The target was a hemerythrin-like domain-containing protein.

Target sequence: MNALLKELHAYHHEVATKITQIKELLERIRHGSAGADDCKLLFKQLEALHGDAERHHHENEELIRLALLTTDAPIHQRVMAIEQDHKAFTRIAGQLKMLEQSTQEARVIADTIEDFIKKYYDHMDAEENIFFPVADKWLSDTQWQEIKHQWHSETS

Starting minibinder sequence: GALELFRTFSEEEKKQGLFFLYKALSDEIEDEEFLEKFSNINPAPPEEFDEFLEELIAYFERVGNEEALRKLEEVVEEHYRKVQRRRAAQ

Backbone model:
């Protein structure tokens, strides 16, 4: 697998680890065992998921997606929706900001964040199982060099 | 109308209602002007919440987005019913 795809895969593993921690906090909220500090930590962790690393990750995937569209690769409909997923996550980041400030009841907080988590996992699954394999097979070495030139490094 | 119901909410209930509005409308509407307008509401003082809803209704009326107006009314009415049930349970 191309080295840039391995970098994207490693990021997905980091996100999955963070989501596991978020789910643990979410369970405490659903069961009424969460304190005020748990809620603050939950939203801090959610904010971190929507930071610069996530933006750079999506920009890098867009470089690959655009290059793939110039090839004869058979593009599954789910891959076509990946850009829409990224736009939806930008909107969801705004929703989560408002959720934090809205003093909602535990059920609303938990349901909203669980819906986001389900969408995020579906997105990563489509990338890992459909998008990355087709990109690895169909992109040329020259295209990978062009992508690498524009790549947003995760150093810092 | 939706505005009359919204004005009956407490400050906390208005914040909750605005979240439900933002989520419902942003899930269905790709309107950059709308999304930008909502990004400014959360730091706004509570006394501006009624005016914000008025401006949002006027915006959708001006652009002719009947679906957004209908959804806005549904969200406010549903929130109103939830608020009334909570008040009755206290």
């Amino acid at each position: 697998m191309n080295a840039l795809l391995k970098e994207l895969h490693a990021y997905h593993h980091e996100v999955a680890t963070k989501i596991t921690q978020i789910k643990e906090l979410l369970e405490r909220i659903r069961h009424g065992s969460a304190g005020a500090d748990d809620c603050k930590l939950l939203f801090k962790q959610l904010e971190a998921l929507h930071g610069d690393a996530e933006r750079h990750h999506h920009e890098n995937e867009e470089l690959i997606r655009l290059a793939l569209l110039t090839t004869d690769a058979p593009i599954h409909q789910r891959v076509m929706a990946i850009e829409q997923d990224h736009k939806a996550f930008t909107r969801i980041a705004g929703q989560l900001k408002m959720l934090e400030q809205s003093t909602q009841e535990a059920r609303v907080i938990a349901d909203t964040i669980e819906d986001f988590i389900k969408k995020y996992y579906d997105h990563m699954d489509a990338e890992e199982n459909i998008f990355f394999p087709v990109a690895d097979k169909w992109l040329s070495d020259t295209q990978w060099q062009e992508i690498k030139h524009q790549w947003h490094s995760e150093t810092s | 109308g939706a505005l009359e119901l919204f004005r009956t909410f407490s400050e906390e209930e208005k914040k909750q209602g605005l979240f439900f509005l933002y989520k419902a409308l942003s899930d269905e509407i790709e309107d950059e002007e709308f999304l930008e307008k909502f990004s400014n509401i959360n730091p706004a003082p509570p006394e501006e919440f009624d005016e914000f809803l008025e401006e949002l209704i006027a915006y959708f009326e001006r652009v002719g987005n009947e679906e957004a107006l209908r959804k806005l009314e549904e969200v406010v009415e549903e929130h109103y019913r939830k608020v009334q049930r909570r008040r009755a349970a206290q």

All the structures here were computed, so every effect on binding is a prediction rather than a measurement.

## Design 1: Leu18Trp + Ser26Trp

With Leu18Trp + Ser26Trp, both in the binder's second helix, the modelled interface deteriorated, and the starting sequence remained the incumbent. Trp18 rested against the target's Met98, which leucine had only grazed. Trp26 lay against target Ala88 and Arg91, but gave up serine's hydrogen bond to Gln95 and its backbone bond to Arg91. Binder Asp27 also lost its bond to Gln95. The added packing may not have repaid these polar losses, though the blame could not be assigned to either mutation.

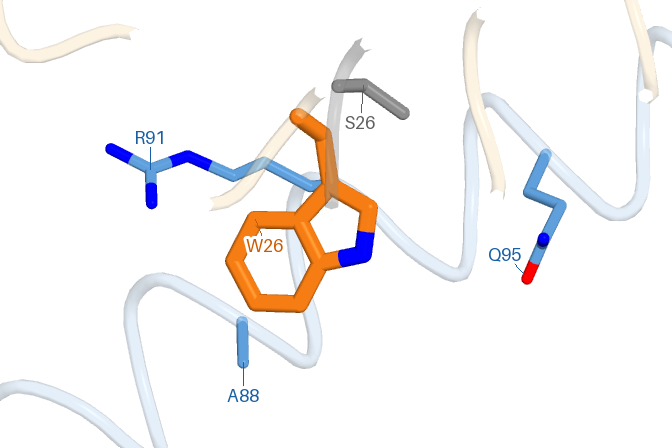
Ser26Trp beside target Ala88, Arg91 and Gln95, with the old side chain in gray, the new one in orange and target residues in blue. Each close-up shows one of several predicted models, with close polar atoms joined by dashes; the text goes by what most predictions agree on, which may be fewer bonds.

## Design 2: Asn42Trp

Asn42Trp, in the third helix, left predicted binding about the same and was not kept. Asparagine had hydrogen-bonded to the target's Gln101, whereas tryptophan spread across Met98, Gln101 and Ser102 without that bond. Broader coverage perhaps just offset the loss, amid mixed changes elsewhere.

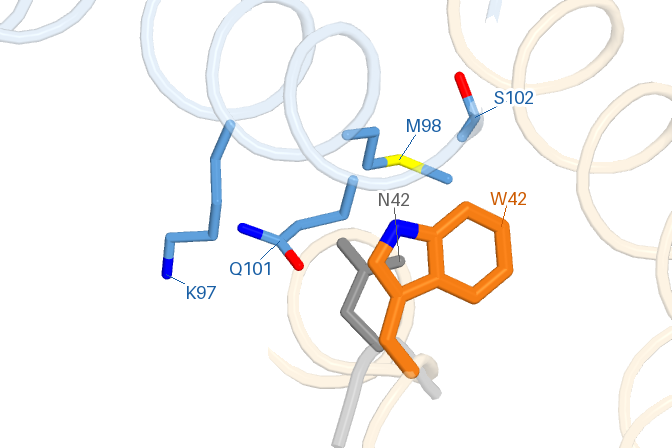
Asn42Trp with target Lys97, Met98, Gln101 and Ser102.

## Design 3: Gln16Glu

The modelled interface held steady with Gln16Glu, in the second helix, and the incumbent stayed. Glutamine had hydrogen-bonded to Thr103 and Gln104 in a target loop, which glutamate merely skimmed. Meanwhile, binder Tyr22, Asp27 and Ile29 gained polar contacts with target Arg91, possibly compensating.

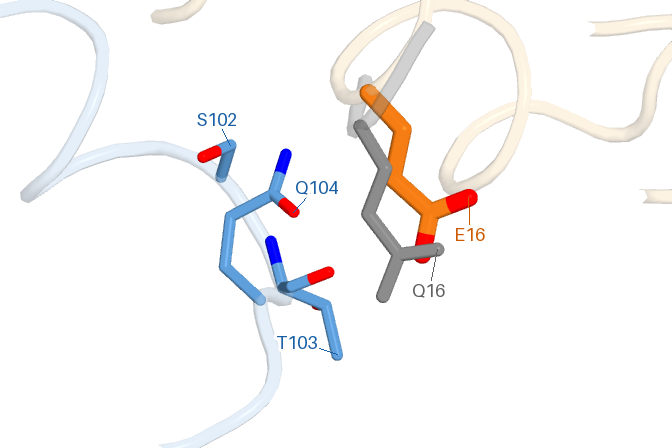
Gln16Glu near target Ser102, Thr103 and Gln104.

## Design 4: Lys15Leu

Lys15Leu was expected to be a far weaker binder and was dropped. This second-helix lysine had leaned on the target's Ser102; with leucine, the binder could no longer be placed reliably. A flexible, charged side chain may suit that polar edge better than a branched hydrocarbon, but so modest a contact hardly explained so large an effect.

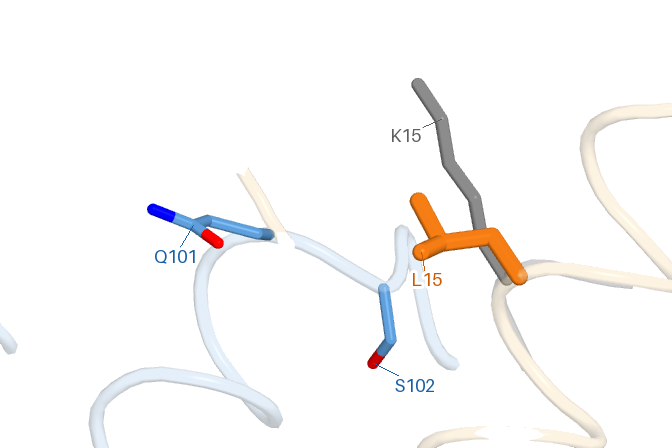
Lys15Leu overlaid on the earlier design's pose, with target Gln101 and Ser102.

## Design 5: Asp27Glu + Gln84Met

With Asp27Glu + Gln84Met, the modelled interface improved, and this design became the incumbent. In the second helix, Asp27 had hydrogen-bonded to target Gln95, while the longer glutamate only brushed Arg91. Position 84, in the fifth helix, had no lasting contact with the target before or after.

The gains appeared elsewhere: binder Tyr22 bonded to the backbone of target Arg91, the backbone of binder Ile29 bonded to that same arginine, and binder Ser39 met target Gly94. Other contacts lapsed, including the bond from binder Ser26 to target Gln95. The binder may have settled more favorably around Arg91, but neither mutation was tested alone.

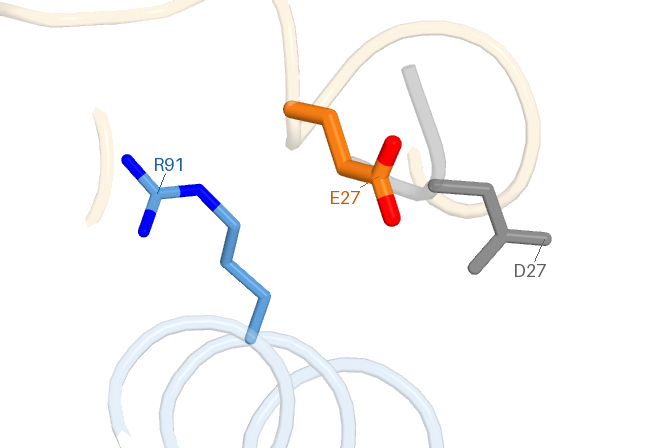
Asp27Glu beside target Arg91, with the old binder overlaid on the new pose.

## Design 6: Pro43Asp

Adding Pro43Asp gave what was expected to be a stronger binder, and it was carried forward. Proline, in the third helix, had made no persistent target contact. Aspartate, a good hydrogen-bond acceptor, engaged the target's Gln101. Binder Glu12 also gained contacts with target Thr103, and binder Phe20 with Val108. The new bond plausibly helped, although removing proline's backbone constraint could also have mattered.

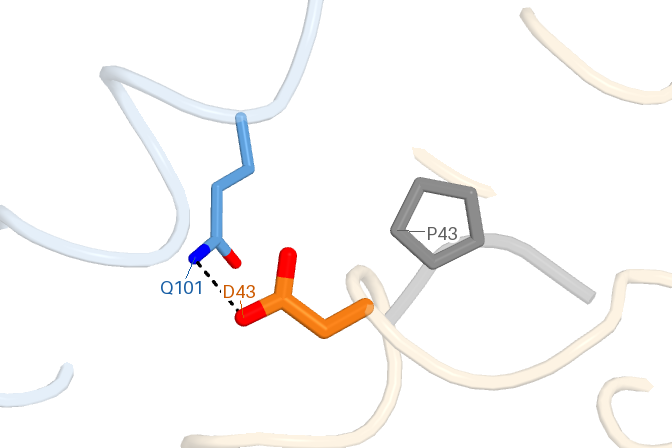
Pro43Asp beside target Gln101, with the old binder overlaid on the new pose.

## Design 7: Asn42Leu

Next door, Asn42Leu improved the modelled interface again and joined the incumbent. By now, asparagine was only glancing off the target's Met98, Gln101 and Ser102, and leucine nestled against them. Binder Asp43 gained a salt bridge to target Lys97, while binder Glu12 lost some contact with Thr103.

A medium-sized hydrophobic side chain probably suited the methionine and the carbon portions of its neighbors. Tryptophan had reached the same patch without benefit, but in a binder lacking Asp43, so either shape or context could have made the difference.

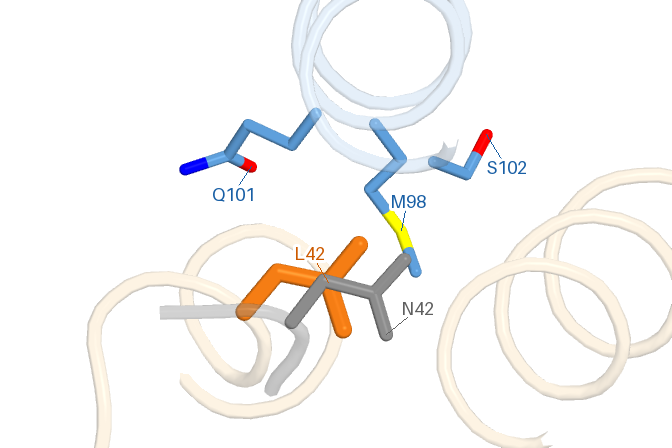
Asn42Leu with target Met98, Gln101 and Ser102.

## Design 8: Phe34Leu

Phe34Leu made little difference to predicted binding and was not adopted. Neither side chain at this third-helix position consistently reached the target, so the aromatic ring seemed dispensable for the interface. A new contact between binder Phe19 and target Thr112 brought no evident advantage.

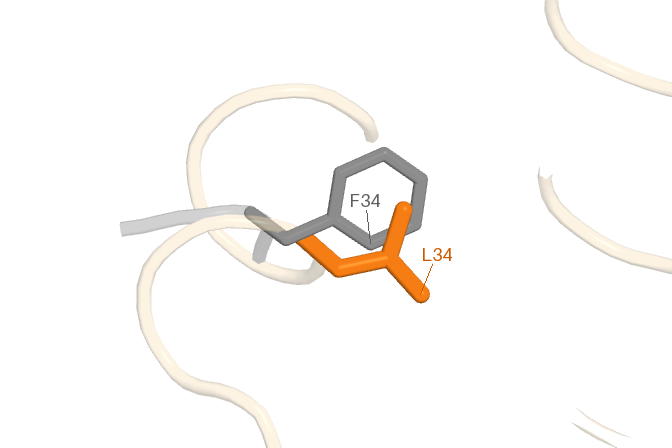
Phe34Leu, with no target residue close enough to be drawn.

## Design 9: Leu35Gln + Phe38Leu

The modelled interface deteriorated sharply with Leu35Gln + Phe38Leu, and the incumbent stood. In the third helix, Leu35 had lain against target Arg91, and Phe38 against Met98. The variant had no dependable bound arrangement. Making one side chain polar and shrinking the other may have undermined this helix's hydrophobic footing, though their effects could not be separated.

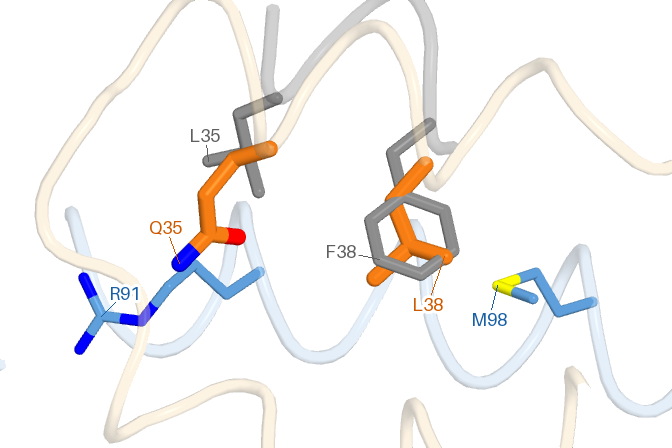
Leu35Gln + Phe38Leu with target Arg91 and Met98.

## Design 10: Ser26Glu

Ser26Glu was expected to be a much weaker binder and was set aside. The incumbent's serine sat against target Arg91 and hydrogen-bonded to it through the binder's backbone. Glutamate might look like a natural partner for arginine, yet no convincing complex emerged. Its extra length may have obstructed the close approach that the backbone bond required.

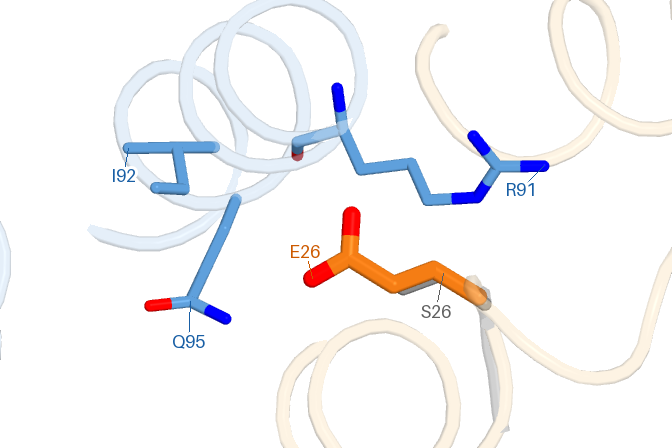
Ser26Glu overlaid on the earlier design's pose, with target Arg91, Ile92 and Gln95.

## Design 11: Phe38Ile

With Phe38Ile, predicted binding was essentially unchanged, so phenylalanine stayed. Its ring had pressed against target Met98, which isoleucine scarcely reached. Position 38 apparently tolerated a smaller hydrophobic residue. That cast suspicion on Leu35Gln in design 9, without settling the matter, since leucine and isoleucine differ in shape.

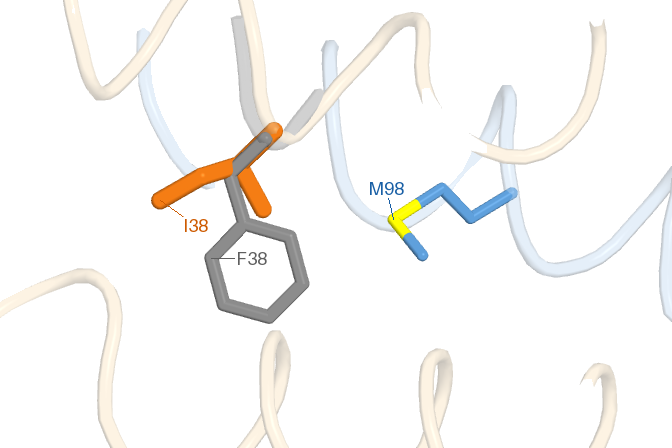
Phe38Ile beside target Met98.

## Design 12: Ser39Arg + Asn40Arg

Ser39Arg + Asn40Arg, in the third helix, caused a large deterioration in the modelled interface and was rejected. Arg39 rested on target Gly94, where serine had made only fleeting contact, but Arg40 lost asparagine's hydrogen bond to Lys97. Binder Tyr22 and Ser26 also lost their bonds to target Arg91. Bulky positive side chains near the target's lysine may have shifted the binder, with either or both responsible.

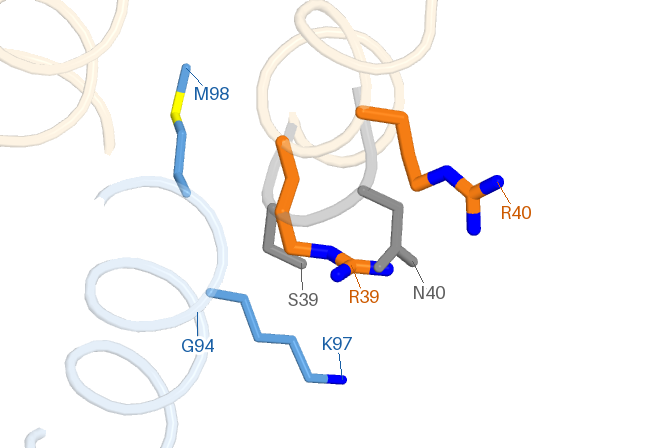
Ser39Arg + Asn40Arg with target Gly94, Lys97 and Met98.

## Design 13: Ser26Gln

A far weaker binder was expected from Ser26Gln, and it was not retained. Glutamine formed a hydrogen bond to target Gln95, but serine's packing and backbone bond with Arg91 disappeared, as did the backbone bond from binder Ile29 to that arginine. The new bond seemed a poor exchange. Because glutamine is neutral, charge alone was unlikely to explain the earlier glutamate result.

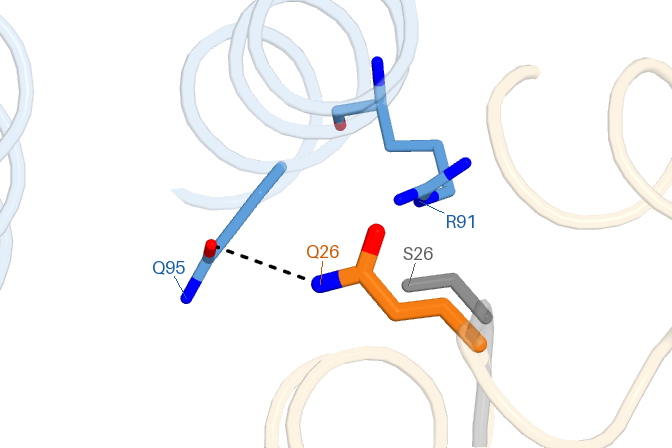
Ser26Gln with target Arg91 and Gln95.

## Design 14: Ser26Lys

With Ser26Lys, the modelled interface deteriorated severely, leaving the incumbent in place. Serine's close fit against target Arg91 gave way to a complex too uncertain to interpret. Repulsion between lysine and arginine could have contributed. However, acidic, neutral and basic replacements had now all fared badly, and the design containing tryptophan had also lost ground. The simplest inference was that position 26 needed to stay small.

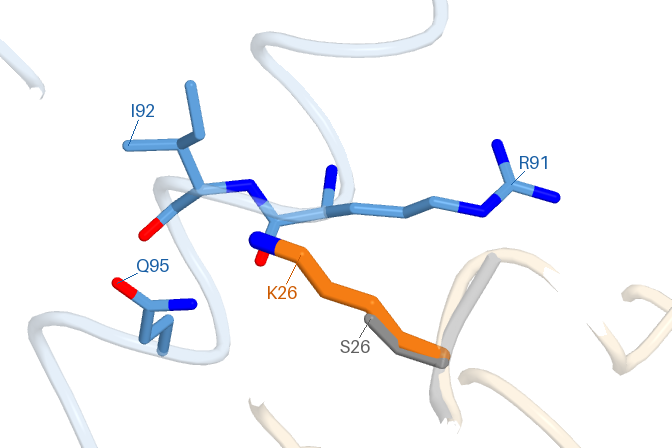
Ser26Lys overlaid on the earlier design's pose, with target Arg91, Ile92 and Gln95.

## Design 15: Glu27Gln

Glu27Gln was expected to bind about as well as the incumbent and did not replace it. Glutamate by this stage lay against target Arg91, and glutamine did likewise. As the two have similar shapes, the negative charge appeared to add little here.

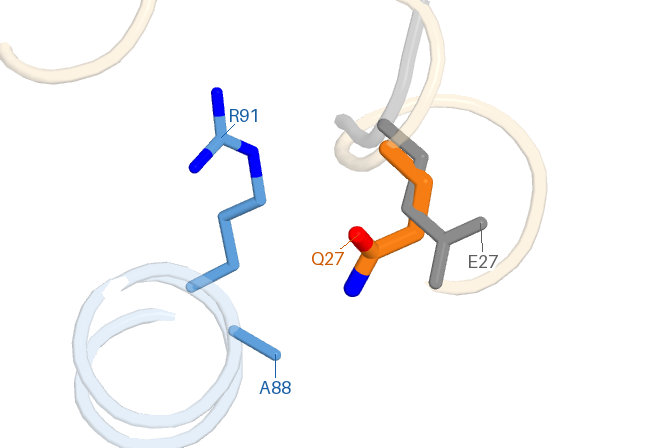
Glu27Gln near target Ala88 and Arg91.

## Design 16: Phe19Tyr + Ile41Thr

Phe19Tyr + Ile41Thr was expected to be a much weaker binder, and neither mutation was kept. Phe19, in the second helix, had been tucked among the target's Gln95, Met98, Leu99 and Gln104, while Ile41, in the third, only grazed Met98. The variant found no trustworthy placement. Burying tyrosine's hydroxyl without a partner could have been costly, but threonine might also have disturbed the binder's own packing.

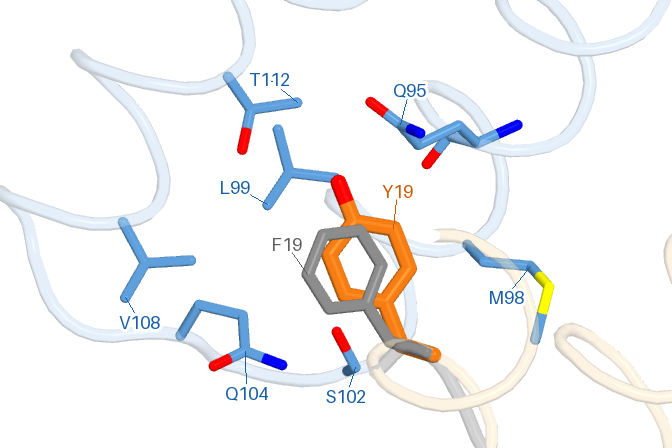
Phe19Tyr overlaid on the earlier design's pose, with target Gln95, Met98, Leu99, Ser102, Gln104, Val108 and Thr112.

## Design 17: Phe20Asn

The modelled interface was neither better nor worse with Phe20Asn, and the incumbent remained. This second-helix phenylalanine had touched target Val108, whereas asparagine made no sustained contact, and binder Gln16 no longer rested on target Gln104. These interactions seemed to be peripheral.

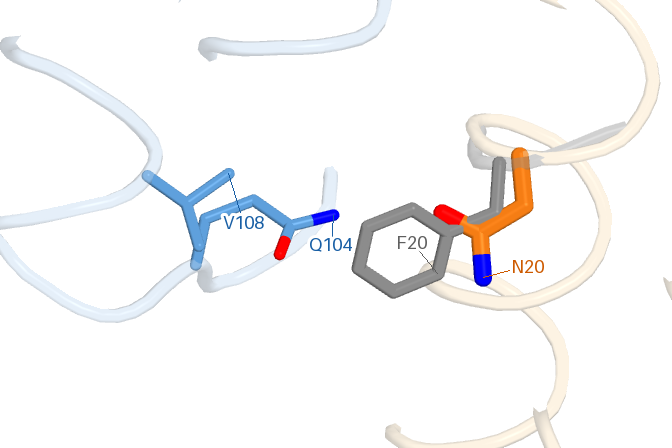
Phe20Asn near target Gln104 and Val108.

## What the predictions favored

The best overall was design 7, carrying Asp27Glu + Asn42Leu + Pro43Asp + Gln84Met. It was expected to be a far stronger binder than the start, and its interface was modelled with confidence.

Final sequence: GALELFRTFSEEEKKQGLFFLYKALSEEIEDEEFLEKFSNILDAPPEEFDEFLEELIAYFERVGNEEALRKLEEVVEEHYRKVMRRRAAQ

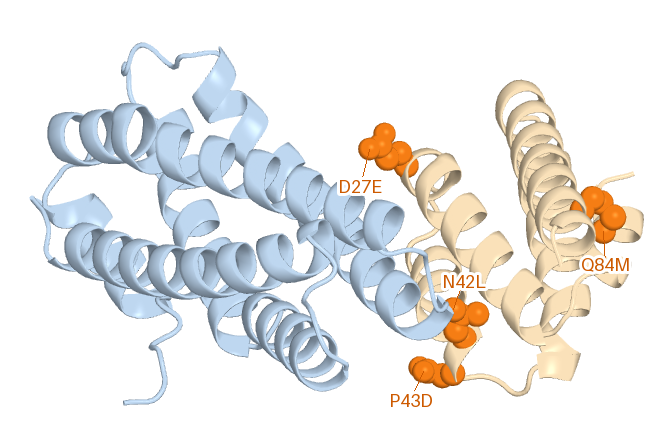
The whole final complex, with the target in pale blue, the binder in pale orange and side chains that differ from the start as orange spheres.

The predictions favored a binder that surrounded the target's Met98 with hydrophobic and aromatic side chains: Phe19 and Tyr22 from the second helix, and Phe38 and Leu42 from the third. Leucine at 42 had the most direct support, while position 38 also accepted isoleucine. Beside that patch, they favored polar partners for target Lys97 and Gln101, supplied by the binder's acidic Asp43 and neutral Asn40.

Around target Arg91, they favored a close approach, with a small serine at binder position 26, hydrogen bonds involving backbone atoms from contacts with Tyr22, Ser26 and Ile29, and packing from Leu35 and either glutamate or glutamine at 27. Binder positions 16, 20 and 34 tolerated the replacements tried. The changes to avoid, on these predictions, were a longer side chain at 26, leucine at 15, paired arginines at 39 and 40, and the double mutations that brought polar groups into hydrophobic positions, Leu35Gln + Phe38Leu and Phe19Tyr + Ile41Thr.